Q: How can a nanobody cover exposed hydrophobic side chains while satisfying the charged and polar groups among them? That is the problem at this site on a Planctomycetota protein containing a DNA primase/nucleoside triphosphatase C-terminal domain.

The target sequence is: MMKVKPFKGFVKSCCLVADNARYPAADLYLTYVNWCINRKVTVYDQFWFLEMLEKQGFTYNARPGKSYFEGITVLPTHRVE

The starting nanobody is: QVQLAETGGGLVQPGGARTLSCAASESIANAKIVGWYRQAPGKPRELVAEIVNNDYELYGDSLKGRFTISRDNAANTVNLQMNNLAPEDTALYYCNAIYPELGGGEQYWGQGTQVTVSS

This is the structural model for those sequences.
């Protein structure tokens, strides 16, 4: 029900929204999961997360092995190694 | 390339139990997420359970208390113990893993193992 508030908090805290940005979908999900764990909020699965990003207007590009989202990236201080 | 191979599926009576196992061709200790998803006919794939950062366990909302995920680093497997199975648990069960890589993590899926609960 109130799943959207933590999602938007993740985007605001960890992400940069820009037309020319892109980021690997798996790494974006891992960053979201780690943020949720650190904030002690419920973690939702990767398919819910991808659907939520699409609902917010970010474009998903499916590719074998390395799918990515356009319009969003992770701030350098929050990127996984 | 990481290969994931599921075993342990088959026909189970209602109320029964079953353990699924996923063998990985790379060390699962190096994966950031390992887990199990399932897909019943006509339904979207859904989370069953996953382990994040080798210690944090997450379960699907409707599966809490009946299913237990574990990893066995010596066998290099991720296991799913399923108890009190019901027809609603009938699905193709997929192993999933996310490994870190230069330039981004890679996601891998197994081919799936069928679990069928019949009355």
């Amino acid at each position: 029900m109130m799943k959207v508030k933590p999602f938007k908090g993740f985007v605001k805290s960890c992400c940069l929204v820009a037309d020319n940005a892109r980021y690997p979908a798996a790494d974006l999900y891992l960053t979201y999961v780690n943020w949720c764990i650190n904030r002690k909020v419920t973690v939702y699965d990767q398919f819910w997360f991808l659907e939520m990003l699409e609902k917010q207007g970010f474009t998903y590009n499916a590719r074998p092995g390395k799918s990515y989202f356009e319009g969003i990236t992770v701030l350098p201080t929050h990127r996984v190694e | 390339q990481v290969q994931l191979a599921e075993t342990g599926g088959g026909l189970v009576q209602p109320g029964g139990a079953r353990t699924l196992s996923c063998a990985a061709s790379e060390s699962i200790a190096n994966a950031k997420i390992v887990g199990w998803y399932r897909q019943a006919p006509g339904k979207p794939r859904e989370l069953v359970a996953e382990i994040v950062n080798n210690d944090y366990e997450l379960y699907g909302d409707s599966l809490k208390g009946r299913f237990t995920i574990s990893r066995d680093n010596a066998a290099n497997t991720v296991n799913l113990q399923m108890n009190n199975l019901a027809p609603e648990d009938t699905a193709l069960y997929y192993c999933n893993a996310i490994y870190p890589e230069l330039g981004g993590g890679e996601q891998y899926w197994g081919q799936g193992t069928q679990v069928t609960v019949s009355s």

A: It begins with CDR1 against target Y29 and L30, CDR2 along V33, I37 and V43, and its framework and CDR3 meeting at target Q46. Numbering is sequential along each chain, not an antibody scheme. The structures are models, so every effect on binding is a prediction.

Q: What does G105S/E106T do?

A: In CDR3, G105 hydrogen-bonds through its backbone to target D27, while E106 grazes G65 and K66. The design ranks higher and becomes the baseline. S105 adds a side-chain hydrogen bond to D27, and T106 settles against G65. A hydroxyl plausibly suits that carboxylate, though either change could supply the gain.

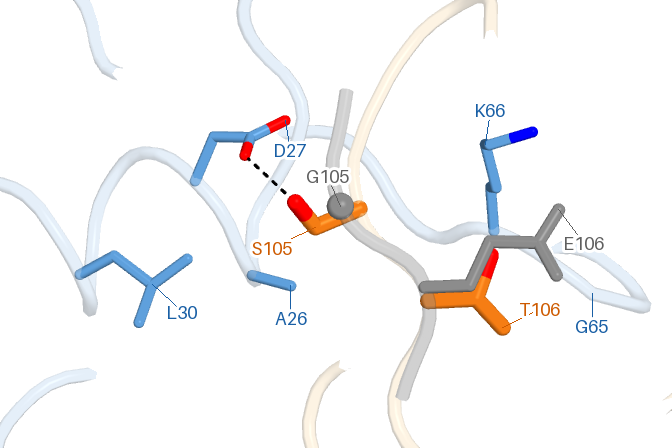
G105S/E106T near target D27, G65 and K66, with old side chains gray, new ones orange and target residues blue. The close-ups each come from a single predicted structure, whose polar contacts are dashed; a bond that most other predictions lack is treated as absent in the text.

Q: How about I98R/Q107L?

A: Also in CDR3, I98 rests on target L30 and Q107 hydrogen-bonds to target Q46. This is a far poorer predicted binder, so the baseline stays. No reliable pose emerges. Putting charge against leucine and removing a hydrogen-bonding amide could both be costly.

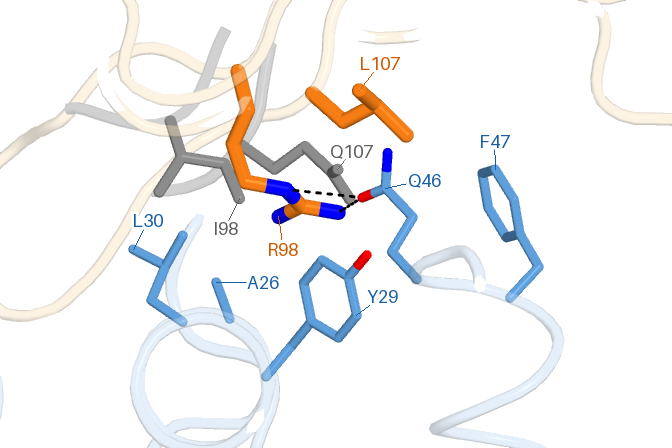
I98R/Q107L with target L30 and Q46.

Q: What happens with P100K/G104F in the same loop?

A: P100 has no consistent partner, and G104 only skims target P24, D27 and K66. The design is predicted to bind more tightly, and both changes carry forward. K100 forms a salt bridge with D27, hydrogen-bonds to the backbone of target V80 and touches E81, while F104 lies against K66. Binder K32 and S105 gain contacts, though L102 loses its backbone bond to K66. Charge pairing and added packing probably help, but their shares are unknown.

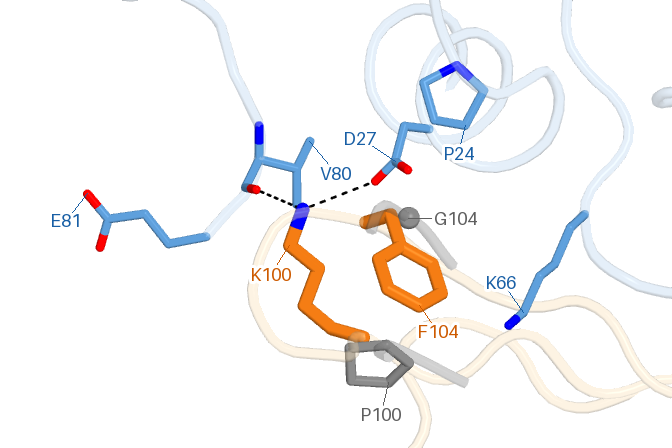
P100K/G104F among target P24, D27, K66, V80 and E81.

Q: And I33L, in CDR1?

A: I33 sits against target Y29 and L30. The design ranks about level with the baseline, which keeps isoleucine. Leucine touches the same residues, suggesting that either hydrophobic shape fits.

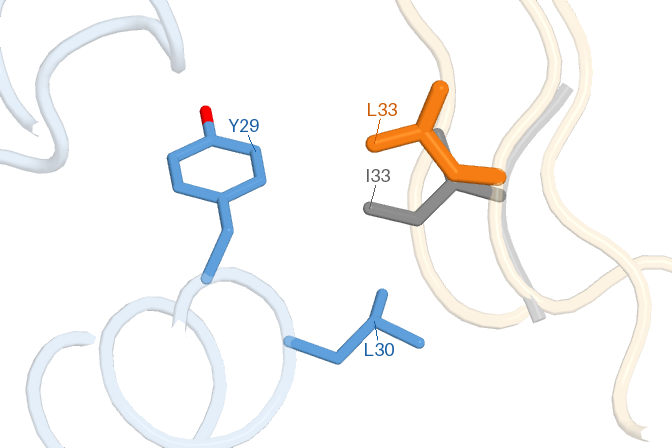
I33L beside target Y29 and L30.

Q: What about V52L/L58I, in CDR2?

A: V52 contacts target V33 and I37, and L58 contacts V43. The pair ranks far lower and is dropped. I58 still reaches V43, but L52 keeps only V33. Binder I33, L47 and N53 also lose their respective links to target Y29, D45 and N34. Altered bulk or branching may shift the whole binding face, even with hydrophobicity preserved.

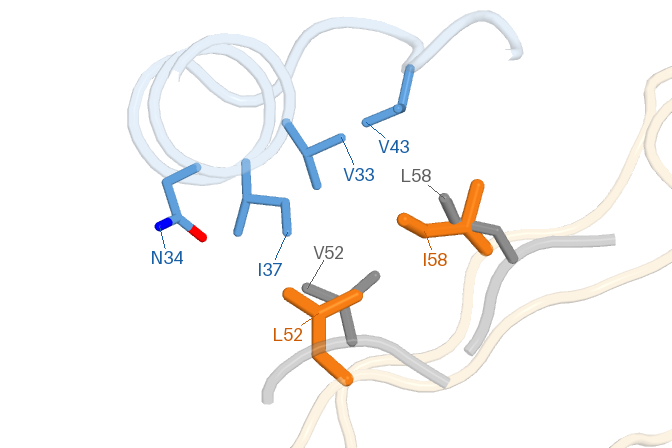
V52L/L58I with target V33, N34, I37 and V43.

Q: How does Y56H/T106K fare?

A: Y56 in CDR2 leans on target I37, and T106 on G65. Predicted binding is weaker, so neither change is kept. H56 retains I37, but K106 hardly reaches G65, and binder I98 loses contact with target A26. Lysine may fit poorly against that target loop, although histidine could contribute.

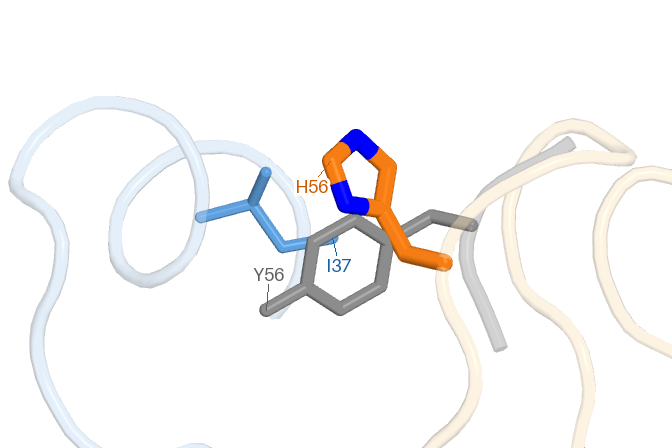
Y56H next to target I37.

Q: What does Q107N do?

A: Q107 hydrogen-bonds to target Q46 and, backbone to backbone, to G65. This better predicted binder becomes the baseline. N107 keeps the Q46 bond, framework Y37 and W109 close around Q46, and F104 reaches target P24. The G65 bond goes, as do binder E50's bond to Y29 and I98's contact with A26. The shorter amide may let its neighbors sit closer.

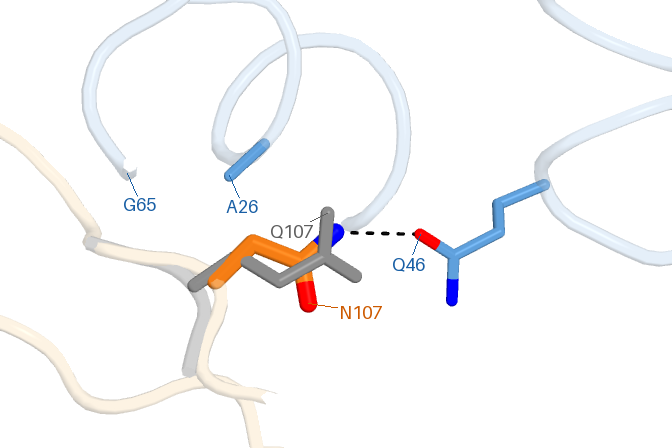
Q107N near target A26, Q46 and G65.

Q: And I33L/N107S?

A: I33 touches target Y29 and L30, while N107 bonds to Q46. The design ranks lower and is set aside. L33 keeps its partners, but S107 only brushes target A26 and Q46, and binder Y37 and W109 lose their hold on Q46, despite new hydrogen bonds elsewhere. Since I33L alone is neutral on the earlier baseline, serine is the likelier cause, perhaps being too short.

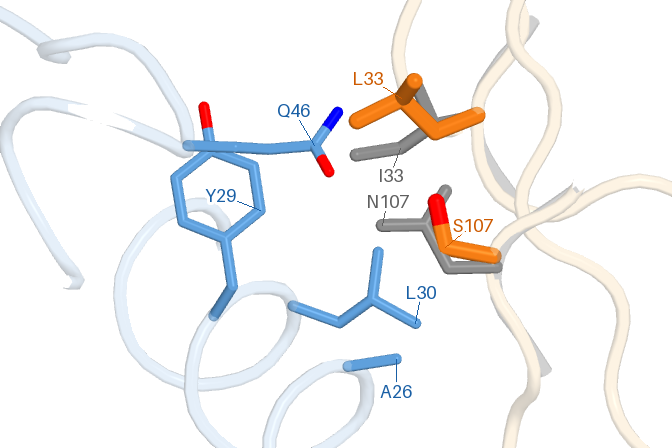
I33L/N107S with target Y29, L30 and Q46.

Q: What comes of Y56H/N96Y?

A: Y56 contacts target I37, and N96 in CDR3 hydrogen-bonds to Q46. The result is a poorer predicted binder, leaving the baseline in place. H56 still meets I37, but Y96 scarcely touches Q46, and binder Y37 and W109 again lose it. Tyrosine may crowd that polar cluster, though histidine's effect is not separated.

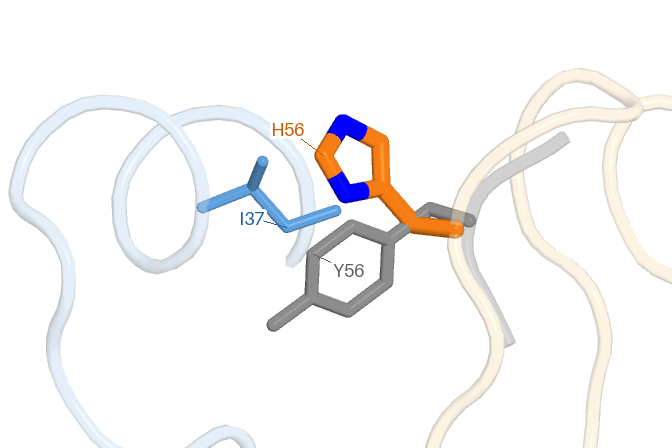
Y56H beside target I37.

Q: How about L58M/F104Q?

A: L58 lies on target V43, and F104 against P24 and K66. Predicted binding is about unchanged, and the baseline stands. M58 keeps V43, Q104 keeps P24 without K66, and binder S105 adds packing with target D27. Both positions seem tolerant, unless opposing effects cancel.

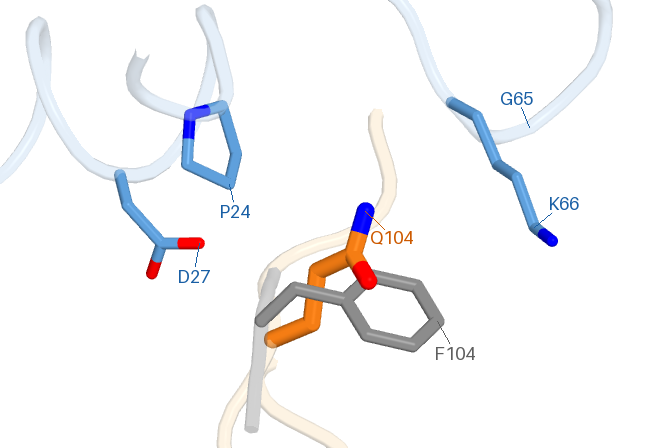
F104Q near target P24 and K66.

Q: What is the effect of K32M/S105R?

A: K32 in CDR1 touches target L30 and bonds to the E81 backbone; S105 touches A26 and bonds to D27. The design is predicted to bind more weakly and is not kept. M32 retains only L30. R105 forms a salt bridge with D27 and reaches L30, V80 and E81, but binder K100 loses its bonds to D27 and V80, and I98 loses L30. Arginine may gain its contacts by displacing useful ones, though the loss of K32 could also matter.

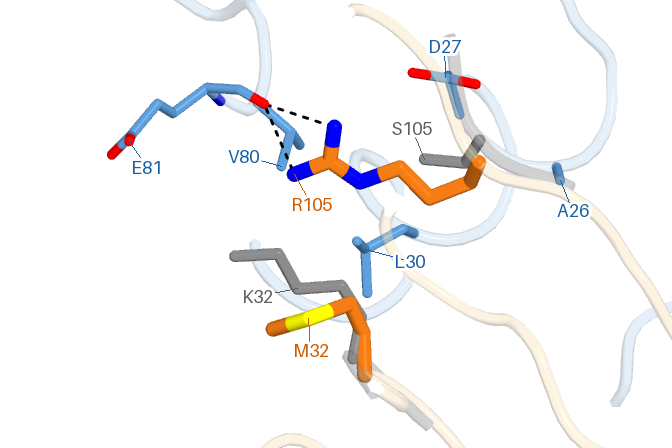
K32M/S105R among target D27, L30, V80 and E81.

Q: And K100N/S105V?

A: Both K100 and S105 bond to target D27, with K100 also reaching V80 and E81. This ranks far below the baseline and is discarded. N100 just grazes V80 and E81, and V105 meets A26 and D27 without hydrogen bonds. Binder I98 and F104 lose their packing too. Stripping the carboxylate of its polar partners is a likely cause.

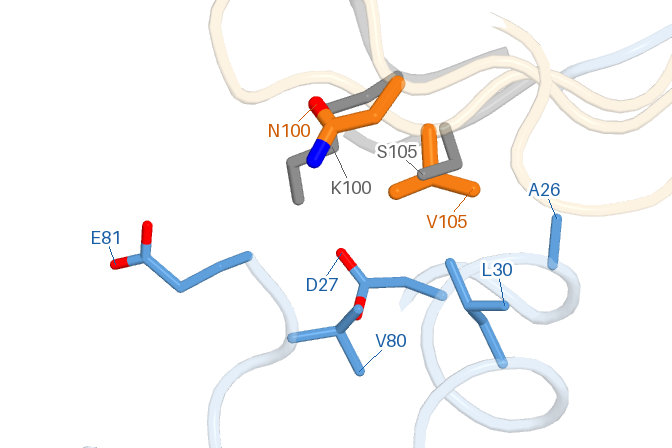
K100N/S105V with target A26, D27, V80 and E81.

Q: What does N107Y do?

A: N107 supplies a hydrogen bond to target Q46. Tyrosine makes a poorer predicted binder, so asparagine stays. The ring rests against target A26 and Q46 without that bond. Binder T106 gains a bond to the G65 backbone, while K100 loses E81. Packing apparently cannot replace a well-placed amide here.

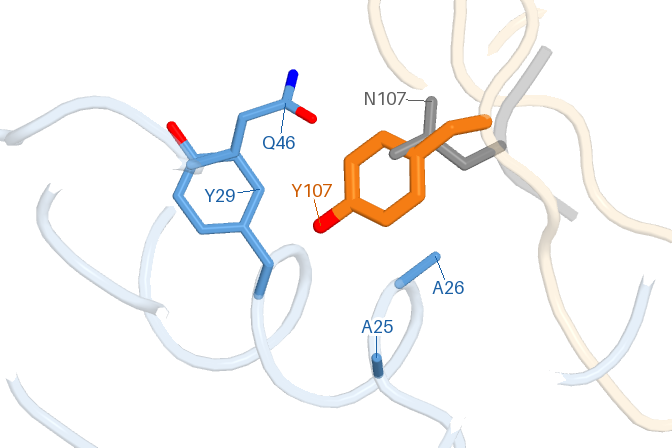
N107Y near target A26 and Q46.

Q: What about I98A?

A: I98 presses against target L30. The design is predicted to bind far more weakly, and the baseline holds. There is no dependable pose to read contacts from, but this lone change suggests that hydrophobic bulk here is important, which also fits the design containing I98R.

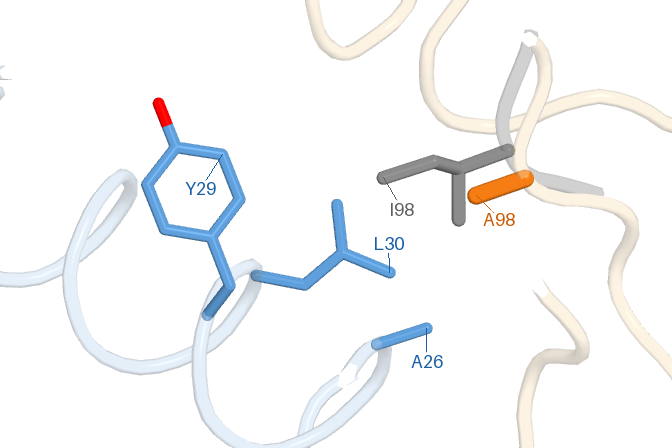
I98A with target A26, Y29 and L30.

Q: How does V52P/S105W fare?

A: V52 touches target V33 and I37, while S105 sits by A26 and bonds to D27. The design ranks far lower and is not adopted. Its placement is too uncertain for contacts to explain why. Proline might distort CDR2, or tryptophan might crowd D27.

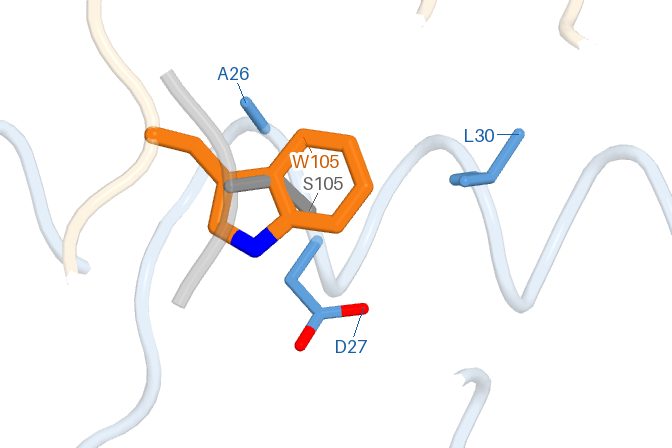
S105W near target A26, D27 and L30.

Q: And Y56R?

A: Y56 rests on target I37. The design ranks about the same, so tyrosine remains. Arginine also contacts I37, perhaps with its hydrocarbon stem standing in for the ring.

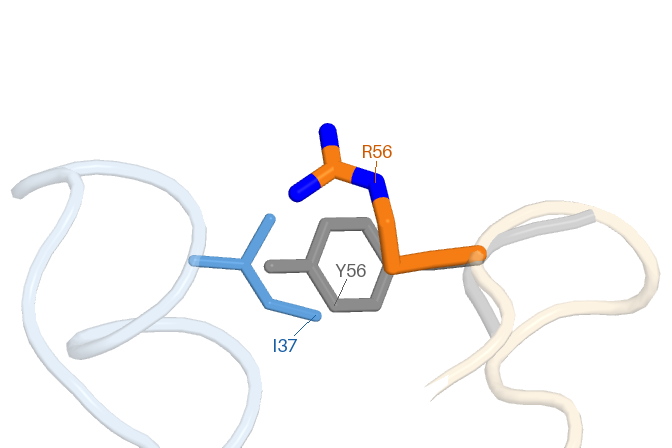
Y56R beside target I37.

Q: Which design is best overall?

A: The one carrying P100K/G104F/G105S/E106T/Q107N. It ranks far higher than the start, and its interface is predicted with moderate confidence.

Its sequence is: QVQLAETGGGLVQPGGARTLSCAASESIANAKIVGWYRQAPGKPRELVAEIVNNDYELYGDSLKGRFTISRDNAANTVNLQMNNLAPEDTALYYCNAIYKELGFSTNYWGQGTQVTVSS

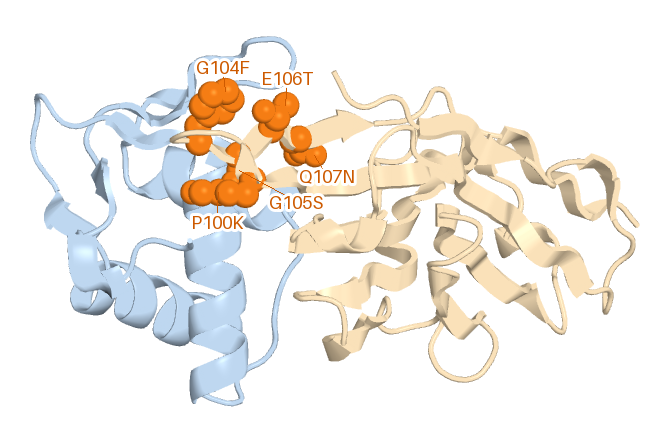
The final complex, with the target pale blue, the binder pale orange and side chains that differ from the start as orange spheres.

Q: What does this target want from a binder?

A: The predictions favor hydrophobic cover for target Y29, L30, V33 and I37, supplied by binder I98, V52 and either isoleucine or leucine at 33. They favor a positive charge at binder 100 and a small hydroxyl at 105 for target D27, although that evidence comes from paired changes. Target Q46 is best served by short amides at binder 96 and 107, flanked by the aromatic Y37 and W109.

Binder positions 56, 58 and 104 appear to allow some variety. The predictions argue against shrinking I98, replacing the amide at 107 and, less directly, reshaping V52, enlarging 96 or 105, or leaving target D27 without polar partners.